# Side-chain swaps in a minibinder against a DNA repair methyltransferase

## The starting design

The starting design was a 63-residue minibinder modelled against the methylated-DNA--protein-cysteine methyltransferase of an Acidimicrobiaceae bacterium. Every structure and binding outcome described here was computed, not measured.

Target sequence: MTTSNYTMSMDTPIGRIVLESTGSELVGIQLPSPGLSSFSQSHELPLVLKSAAIQIEEYFARERKVFELPISLRGTSFQQEVWAGLIRIPYGVVVSYGELARDLGRPKTYRAVGQANARNPIPIVVPCHRVVASDGLGGYAGGLDMKLELLTLEGYHS

Starting binder sequence: MLKAFNKKRFARFMERKYEEIKAQGGSDEDFEKYLRRMAKNFMSEEDFQEFKRKLLEKMRAKQ

Here is the predicted structure of the unmutated complex.
Amino acid sequence: MTTSNYTMSMDTPIGRIVLESTGSELVGIQLPSPGLSSFSQSHELPLVLKSAAIQIEEYFARERKVFELPISLRGTSFQQEVWAGLIRIPYGVVVSYGELARDLGRPKTYRAVGQANARNPIPIVVPCHRVVASDGLGGYAGGLDMKLELLTLEGYHS
Amino acid sequence: MLKAFNKKRFARFMERKYEEIKAQGGSDEDFEKYLRRMAKNFMSEEDFQEFKRKLLEKMRAKQ
């Protein structure tokens, strides 16, 4: 039996989210979704999940702009490159998929960048919501209303 | 205008927090402080006072 990750849920202004950790690192956040009504919450909560919950609450209260959490992102070399690029996008700033692709030195890969962005395992903390299409918001795993809520929270107005 | 701000969802979030705070022995003052902290920058002061009044009236009626 592999070690199960630790999980906890928390209520936020955008709905209930589920946090997931190896015990030492945050590895996942599940955004609210109509099909996710039942979650197993770990009996013991490691410090990283308690810290994540505090920092996420601070983010929604507009008191925190930068997350200071140990995270682990599992994916292909390309996905990890894209996700590292996301982390560098400052609070309240948006970039296009094309701009991110250019910043990564891969200007012709904006569609693949978009796919990697959509597979971000730790939304909110790794700011995939800050990447938009050139002609609109693009997509978002939690839906466009939620993406706009996060961007509006950060002071972005399109 | 805060189009992305979903008043109904925010109200449900704050109702759950009210119940949580009270279950942990917190006061209405603790709740009001939390409510202001979370609603800050989402509403005008006028809208905040109306939202707070309605929410507290609702939650107190449930007791």
């Amino acid at each position: 039996m592999t070690t199960s990750n630790y999980t906890m849920s928390m209520d936020t202004p955008i709905g209930r989210i589920v946090l997931e950790s190896t015990g030492s690192e945050l590895v996942g956040i599940q955004l609210p979704s109509p099909g996710l009504s039942s979650f197993s919450q770990s009996h013991e909560l490691p410090l990283v999940l308690k810290s994540a919950a505090i920092q996420i609450e601070e983010y929604f209260a507009r008191e925190r702009k930068v997350f200071e959490l140990p995270i682990s992102l599992r994916g292909t070399s390309f996905q990890q490159e894209v996700w590292a690029g996301l982390i560098r996008i400052p609070y309240g700033v948006v970039v296009s998929y094309g701009e991110l692709a250019r910043d990564l030195g891969r200007p012709k890969t904006y569609r693949a960048v978009g796919q990697a962005n959509a597979r971000n395992p730790i939304p909110i903390v790794v700011p995939c919501h800050r990447v938009v299409a050139s002609d609109g918001l693009g997509g978002y795993a939690g839906g466009l209303d939620m993406k706009l809520e996060l961007l509006t929270l950060e002071g972005y107005h399109s | 205008m805060l189009k992305a701000f979903n008043k109904k969802r925010f109200a449900r979030f704050m109702e759950r927090k009210y119940e949580e705070i009270k279950a942990q022995g917190g006061s209405d003052e603790d709740f009001e402080k939390y409510l202001r902290r979370m609603a800050k920058n989402f509403m005008s002061e006028e809208d905040f006072q109306e939202f707070k009044r309605k929410l507290l009236e609702k939650m107190r009626a449930k007791q």

The binder met the target with two helices and its N-terminal loop. On helix 1, F10 and F13 rested against target P13, with F13 also covering D11 and T12. Binder R9 hydrogen-bonded to the backbone of target I14 and formed a salt bridge with E149.

On helix 2, Y34 hydrogen-bonded to target E57, R37 paired with E57 and E63, M38 lay against P13, F60 and A61, and N41 touched R62. The binder's L2 and A4 reached the target around L148, E149 and T152.

Each step below was compared with its parent, the best design up to that point.

## Step 1: R16Q/M38W

The binder was modified through R16Q/M38W, and its predicted affinity fell sharply. Binder R16 had sat near the target's own R16, a pairing of like charges, while M38 had lain against target P13, F60 and A61. Glutamine removed a charge and tryptophan added bulk, but the variant could not be placed reliably, so neither swap could be singled out. Both were dropped.

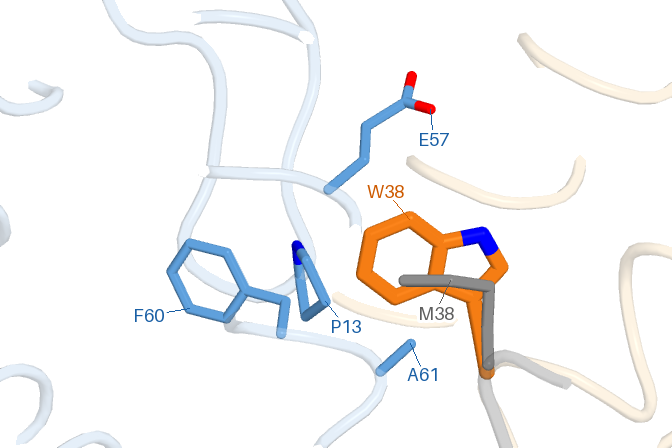
M38W near target P13, E57, F60 and A61, with the old side chain gray, the new one orange and target residues blue. Only one of the repeated predictions is pictured each time, with dashes for its possible hydrogen bonds; the text goes by what most predictions agree on, which may be fewer bonds.

## Step 2: R16Q/M43K

As a variant of the parent, R16Q/M43K was predicted to be a stronger binder. Neutral Q16 grazed target D11 and no longer set a positive charge beside target R16. Loop position 43 made no lasting contact as either residue, while binder L2 gained contact with target L144 and D145, and A4 with T152. Relief of repulsion was a plausible reason, though the swaps were not separated. This variant became the parent.

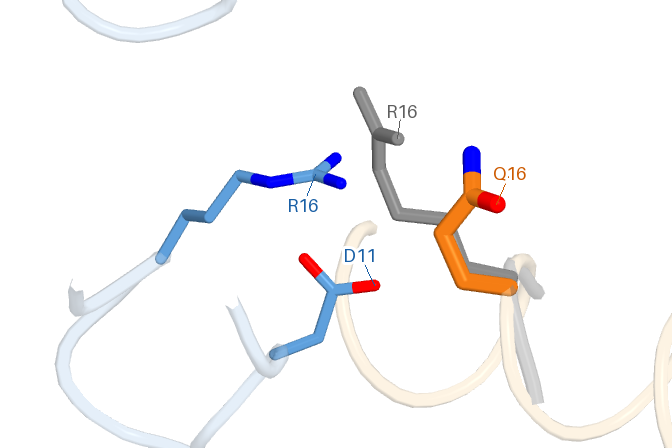
R16Q in the binder, with target D11 and R16.

## Step 3: R9W/R37H

For R9W/R37H, the computed verdict was strongly detrimental, and the parent was retained. Binder R9 had hydrogen-bonded to the backbone of target P13 and I14 and paired with E149, while R37 had paired with E57 and E63. Neither tryptophan nor a mostly neutral histidine offers arginine's long-reaching charge. Losing these links on both helices may explain why no dependable complex emerged.

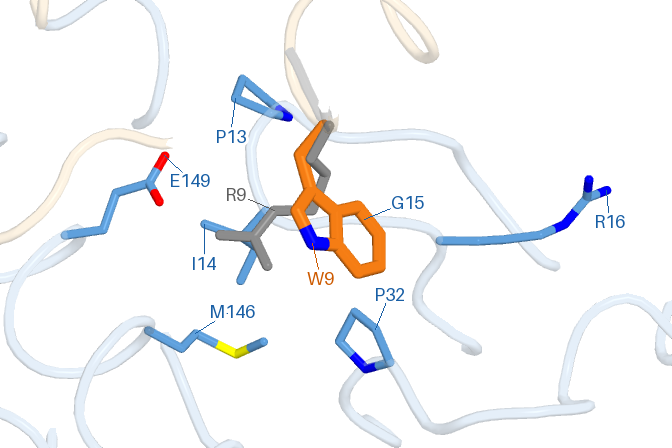
R9W laid onto the parent's pose, near target P13, I14, G15 and E149.

## Step 4: E20S

The E20S variant gave a predicted loss of affinity and was set aside. On helix 1, E20 had been close to target D11, another acid, whereas serine made no consistent contact. Elsewhere, binder N41 gained a hydrogen bond to target R62, and M38 lost contact with E57. These changes did not clearly explain the loss, although serine's weaker preference for helices might have contributed.

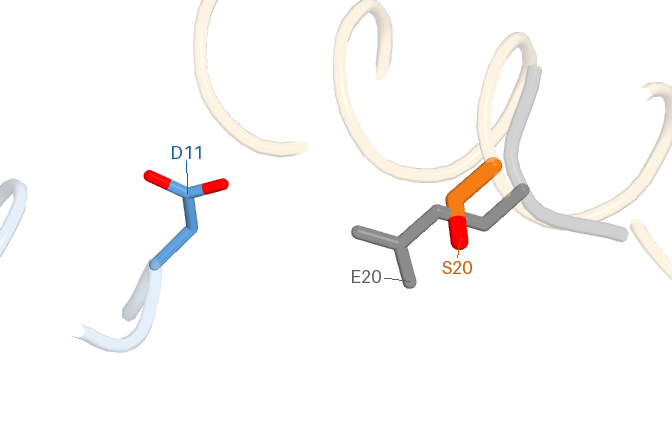
E20S in the binder, with target D11.

## Step 5: L35A

The L35A variant was predicted to bind more avidly than the parent, and it was carried forward. Neither residue at this helix 2 position had lasting contact with the target, so the effect was presumably indirect.

The binder's N-terminal contacts changed: F5 settled against target P13 and I14, L2 left L144 and D145, and A4 left L148. Binder K3 also came near the like charge of target R62. The smaller alanine may have let the binder repack and present F5 to a nonpolar surface.

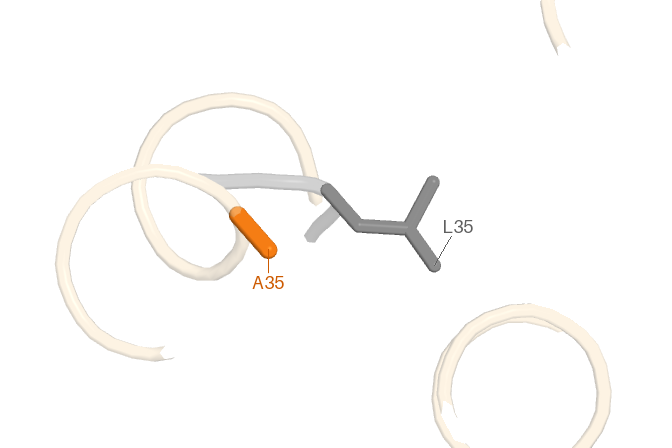
L35A, with no target residue near enough to be drawn.

## Step 6: F13S

With F13S, the binder's predicted affinity dropped steeply. The phenylalanine had covered target D11, T12 and P13, where a strand runs into a loop, and the serine variant found no reliable placement. A flat aromatic ring suits proline and the neighbouring backbone, and a small polar side chain probably left that surface uncovered. The parent kept F13.

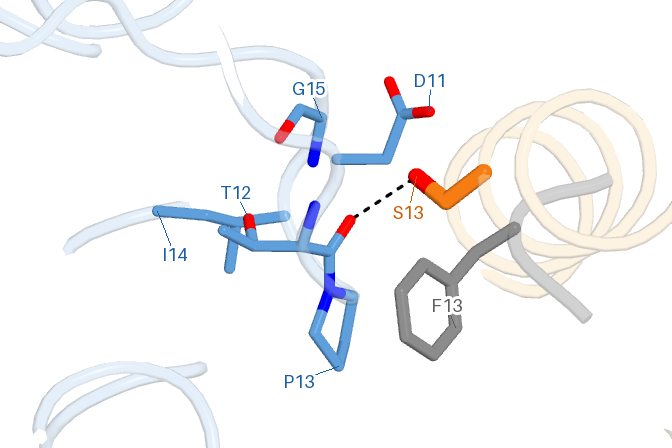
F13S beside target D11, T12, P13, I14 and G15.

## Step 7: F5K/K43P

Relative to the parent, F5K/K43P was predicted to be a much weaker binder and was discarded. Binder F5 had nestled among target P13, I14, F60, E149 and L153, while K43 had no regular partner. The variant's position on the target was uncertain. A charge in that largely nonpolar pocket could have been costly, but proline might also have distorted the loop at 43.

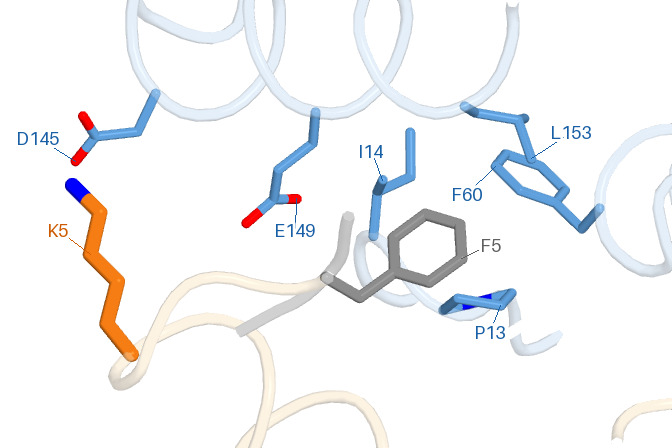
F5K laid onto the parent's pose, among target P13, I14, F60, E149 and L153.

## Step 8: K17R/R37K

The predictions judged K17R/R37K highly detrimental, although both swaps preserved charge. On helix 1, R17 kept the lysine's salt bridge to target E57 and added a hydrogen bond to the D11 backbone. On helix 2, K37 lost the arginine's salt bridge to target E63 and only brushed A61 and E63. Binder M38 gained contact with target F60.

Lysine's shorter reach at 37 was a possible cause, but R17 could not be cleared. Neither swap was kept.

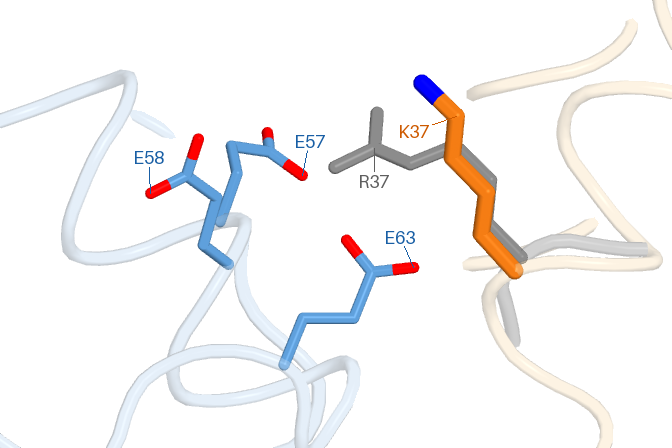
R37K near target E57, E58 and E63.

## Step 9: R9T/F13N

R9T/F13N brought a large predicted loss, with no trustworthy bound arrangement, and the parent stood. Binder R9 had lain along target I14 and paired with E149, while F13 had covered D11 through P13. Both replacements were short and polar. Given step 6, losing the ring could have been enough, leaving the cost of threonine unknown.

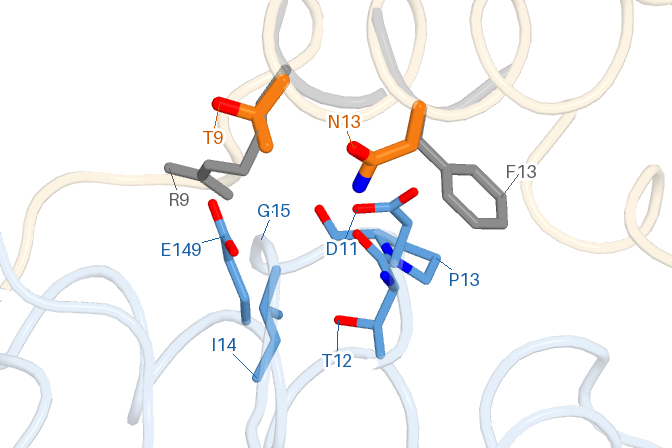
R9T and F13N laid onto the parent's pose, near target D11 through G15 and E149.

## Step 10: K7P/M38W

K7P/M38W was expected to bind more tightly than the parent, which it replaced. Binder M38 had by then touched only target A61, whereas W38 spread across P13, E57, F60 and A61. Position 7 had no persistent contact either way, though proline is often tolerated near the start of a helix. Binder R37 and N41 gained packing against target E63 and R62, respectively, while F5 and N6 lost contacts with E149.

The broad indole ring plausibly filled the patch better. Yet M38W had also been part of the loss in step 1, without M43K, L35A or K7P, so any benefit seemed to depend on its surroundings.

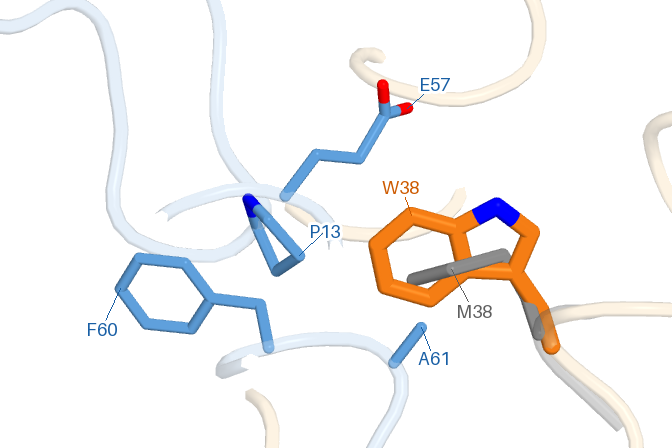
M38W with target P13, E57, F60 and A61.

## Step 11: F5L/F13K

When the binder was altered by F5L/F13K, its computed affinity fell heavily and its placement became unreliable. Binder F5 had contacted target P13, F60 and L153, and F13 had covered D11 through P13. Leucine kept nonpolar character, while lysine traded a ring for a flexible, charged chain. Losing F13 may have sufficed, so leucine could not be judged separately. Both swaps were dropped.

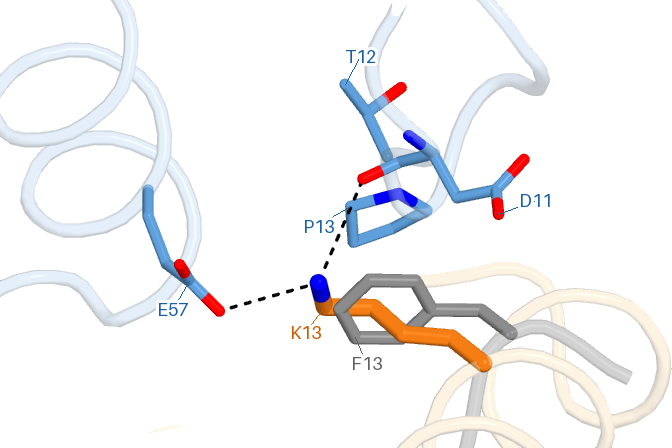
F13K near target D11, T12, P13 and E57.

## Step 12: K33R

K33R was predicted to be about as effective a binder as the parent. Neither side chain at this helix 2 position engaged the target consistently, and the charge was unchanged, which fitted the neutral result. The parent kept K33.

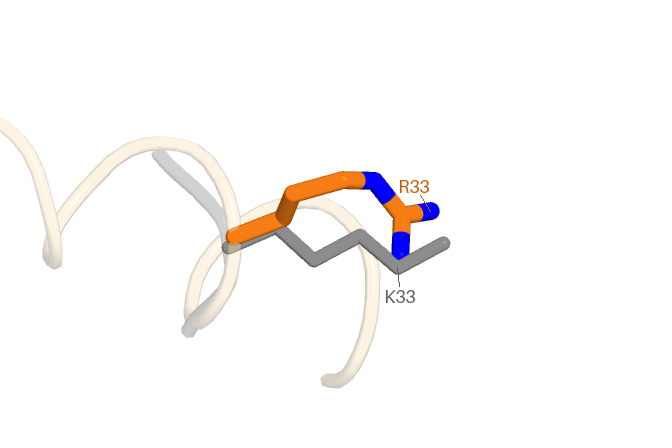
K33R, with no target residue within drawing range.

## Step 13: F13M/N41V

The computed effect of F13M/N41V was severely detrimental, so it was not adopted. Binder M13 still touched target D11, T12 and P13. V41 rested against target A61 and R62 but could not make the asparagine's hydrogen bonds to R62 and the F60 backbone. Binder K17 also lost its salt bridge to target E57, while R9 gained a hydrogen bond to the P13 backbone.

The missing polar links, a poorer fit of methionine against proline, or both could have been responsible.

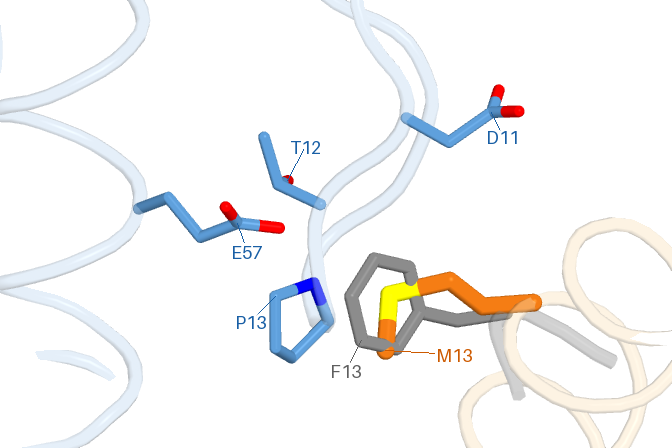
F13M near target D11, T12, P13 and E57.

## Step 14: R9P/F13R

R9P/F13R led to a steep predicted loss and no convincing complex, leaving the parent in place. Binder R9 had lain against target P13 and I14 and paired with E149. Proline removed that charge and may have strained helix 1, while arginine at 13 removed the phenyl ring from target D11 through P13. The nearby acid D11 evidently offered no rescue.

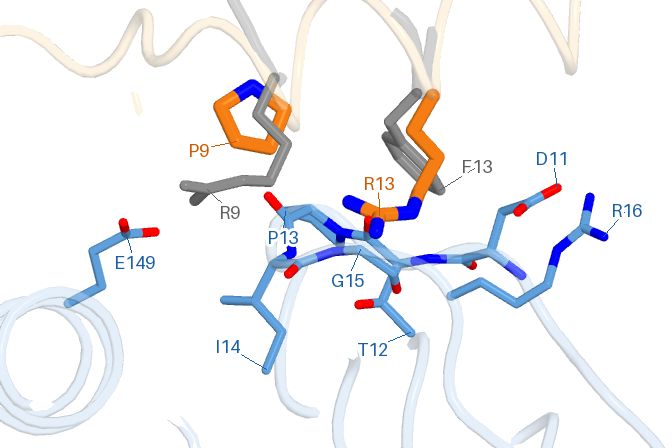
F13R and R9P laid onto the parent's pose, near target D11 through R16 and E149.

## Step 15: R9P/Q16F

R9P/Q16F was predicted to bind less avidly than the parent and was not kept. Binder P9 only skimmed target P13, giving up I14 and the E149 salt bridge, while F16 lay against D11 more fully than glutamine had. Binder N6 gained contacts with target E149, R37 lost packing against E63, and K3 and E20 no longer sat near like charges.

The lost arginine contacts may have outweighed these gains. The milder outcome than in step 14 suggested that F13R had done much of the damage there, unless F16 compensated here.

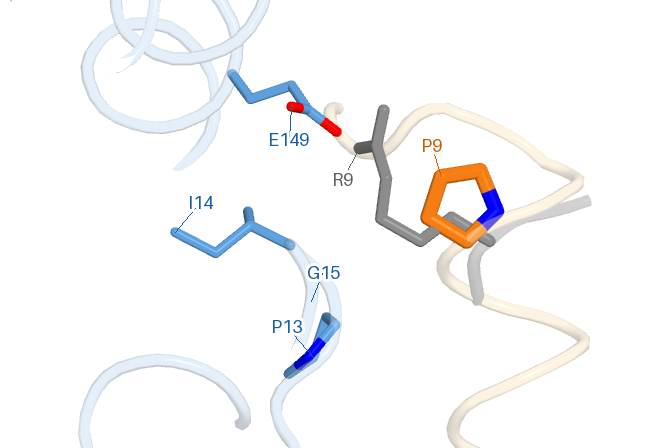
R9P near target P13, I14, G15 and E149.

## Step 16: A4W/F13W

Introducing A4W/F13W lowered the predicted affinity greatly, and neither swap was kept. Binder A4 had sat against target T152 and L153, and F13 against D11 through P13. Either tryptophan might have been too large for its site, but without a reliable model of the complex the cause remained open.

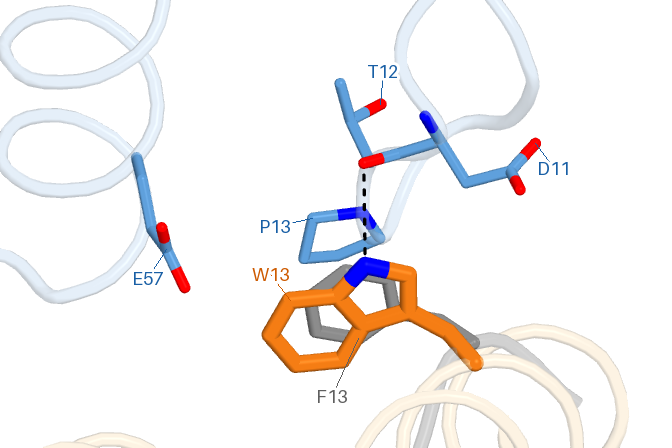
F13W near target D11, T12, P13 and E57.

## The final design

The best design came from step 10 and carried K7P/R16Q/L35A/M38W/M43K. It was predicted to bind far better than the starting design, with a confidently modelled interface.

Final binder sequence: MLKAFNPKRFARFMEQKYEEIKAQGGSDEDFEKYARRWAKNFKSEEDFQEFKRKLLEKMRAKQ

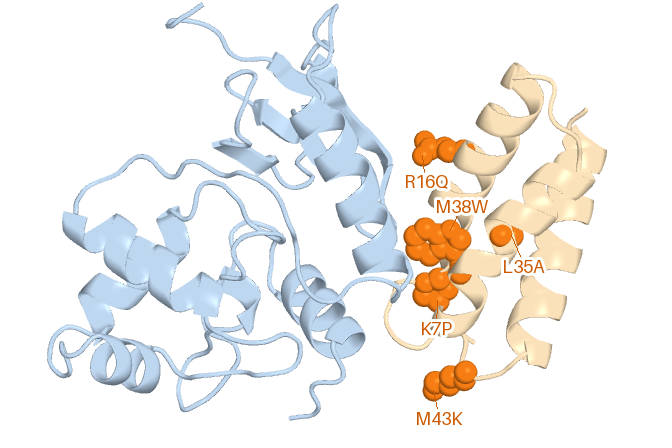
The final complex, with the target pale blue, the binder pale orange and side chains that differ from the start as orange spheres.

## What this target wants from a binder

The predictions favored aromatic side chains around target P13. Binder F5 reached from it toward F60 and L153, F10 lay against it, F13 extended over D11 and T12, and W38 spanned E57, F60 and A61. Phenylalanine at 13 had the clearest support: every variant lacking it fared far worse, although only F13S tested the position alone.

Around this core, the favored design placed positive charges against the target's acids: binder R9 at E149, K17 at E57, and R37 at E57 and E63. Binder Y34 hydrogen-bonded to target E57, and N41 to R62 and the F60 backbone. It also had a neutral residue at binder position 16 and alanines at 4 and 35, the last apparently acting indirectly.

The predictions argued against giving up F5 or F13, the arginines at 9 and 37, or the amide at 41, though most of that evidence came from paired swaps. They also cautioned against removing every like-charge pairing, since binder E20 was preferred to serine despite lying beside target D11.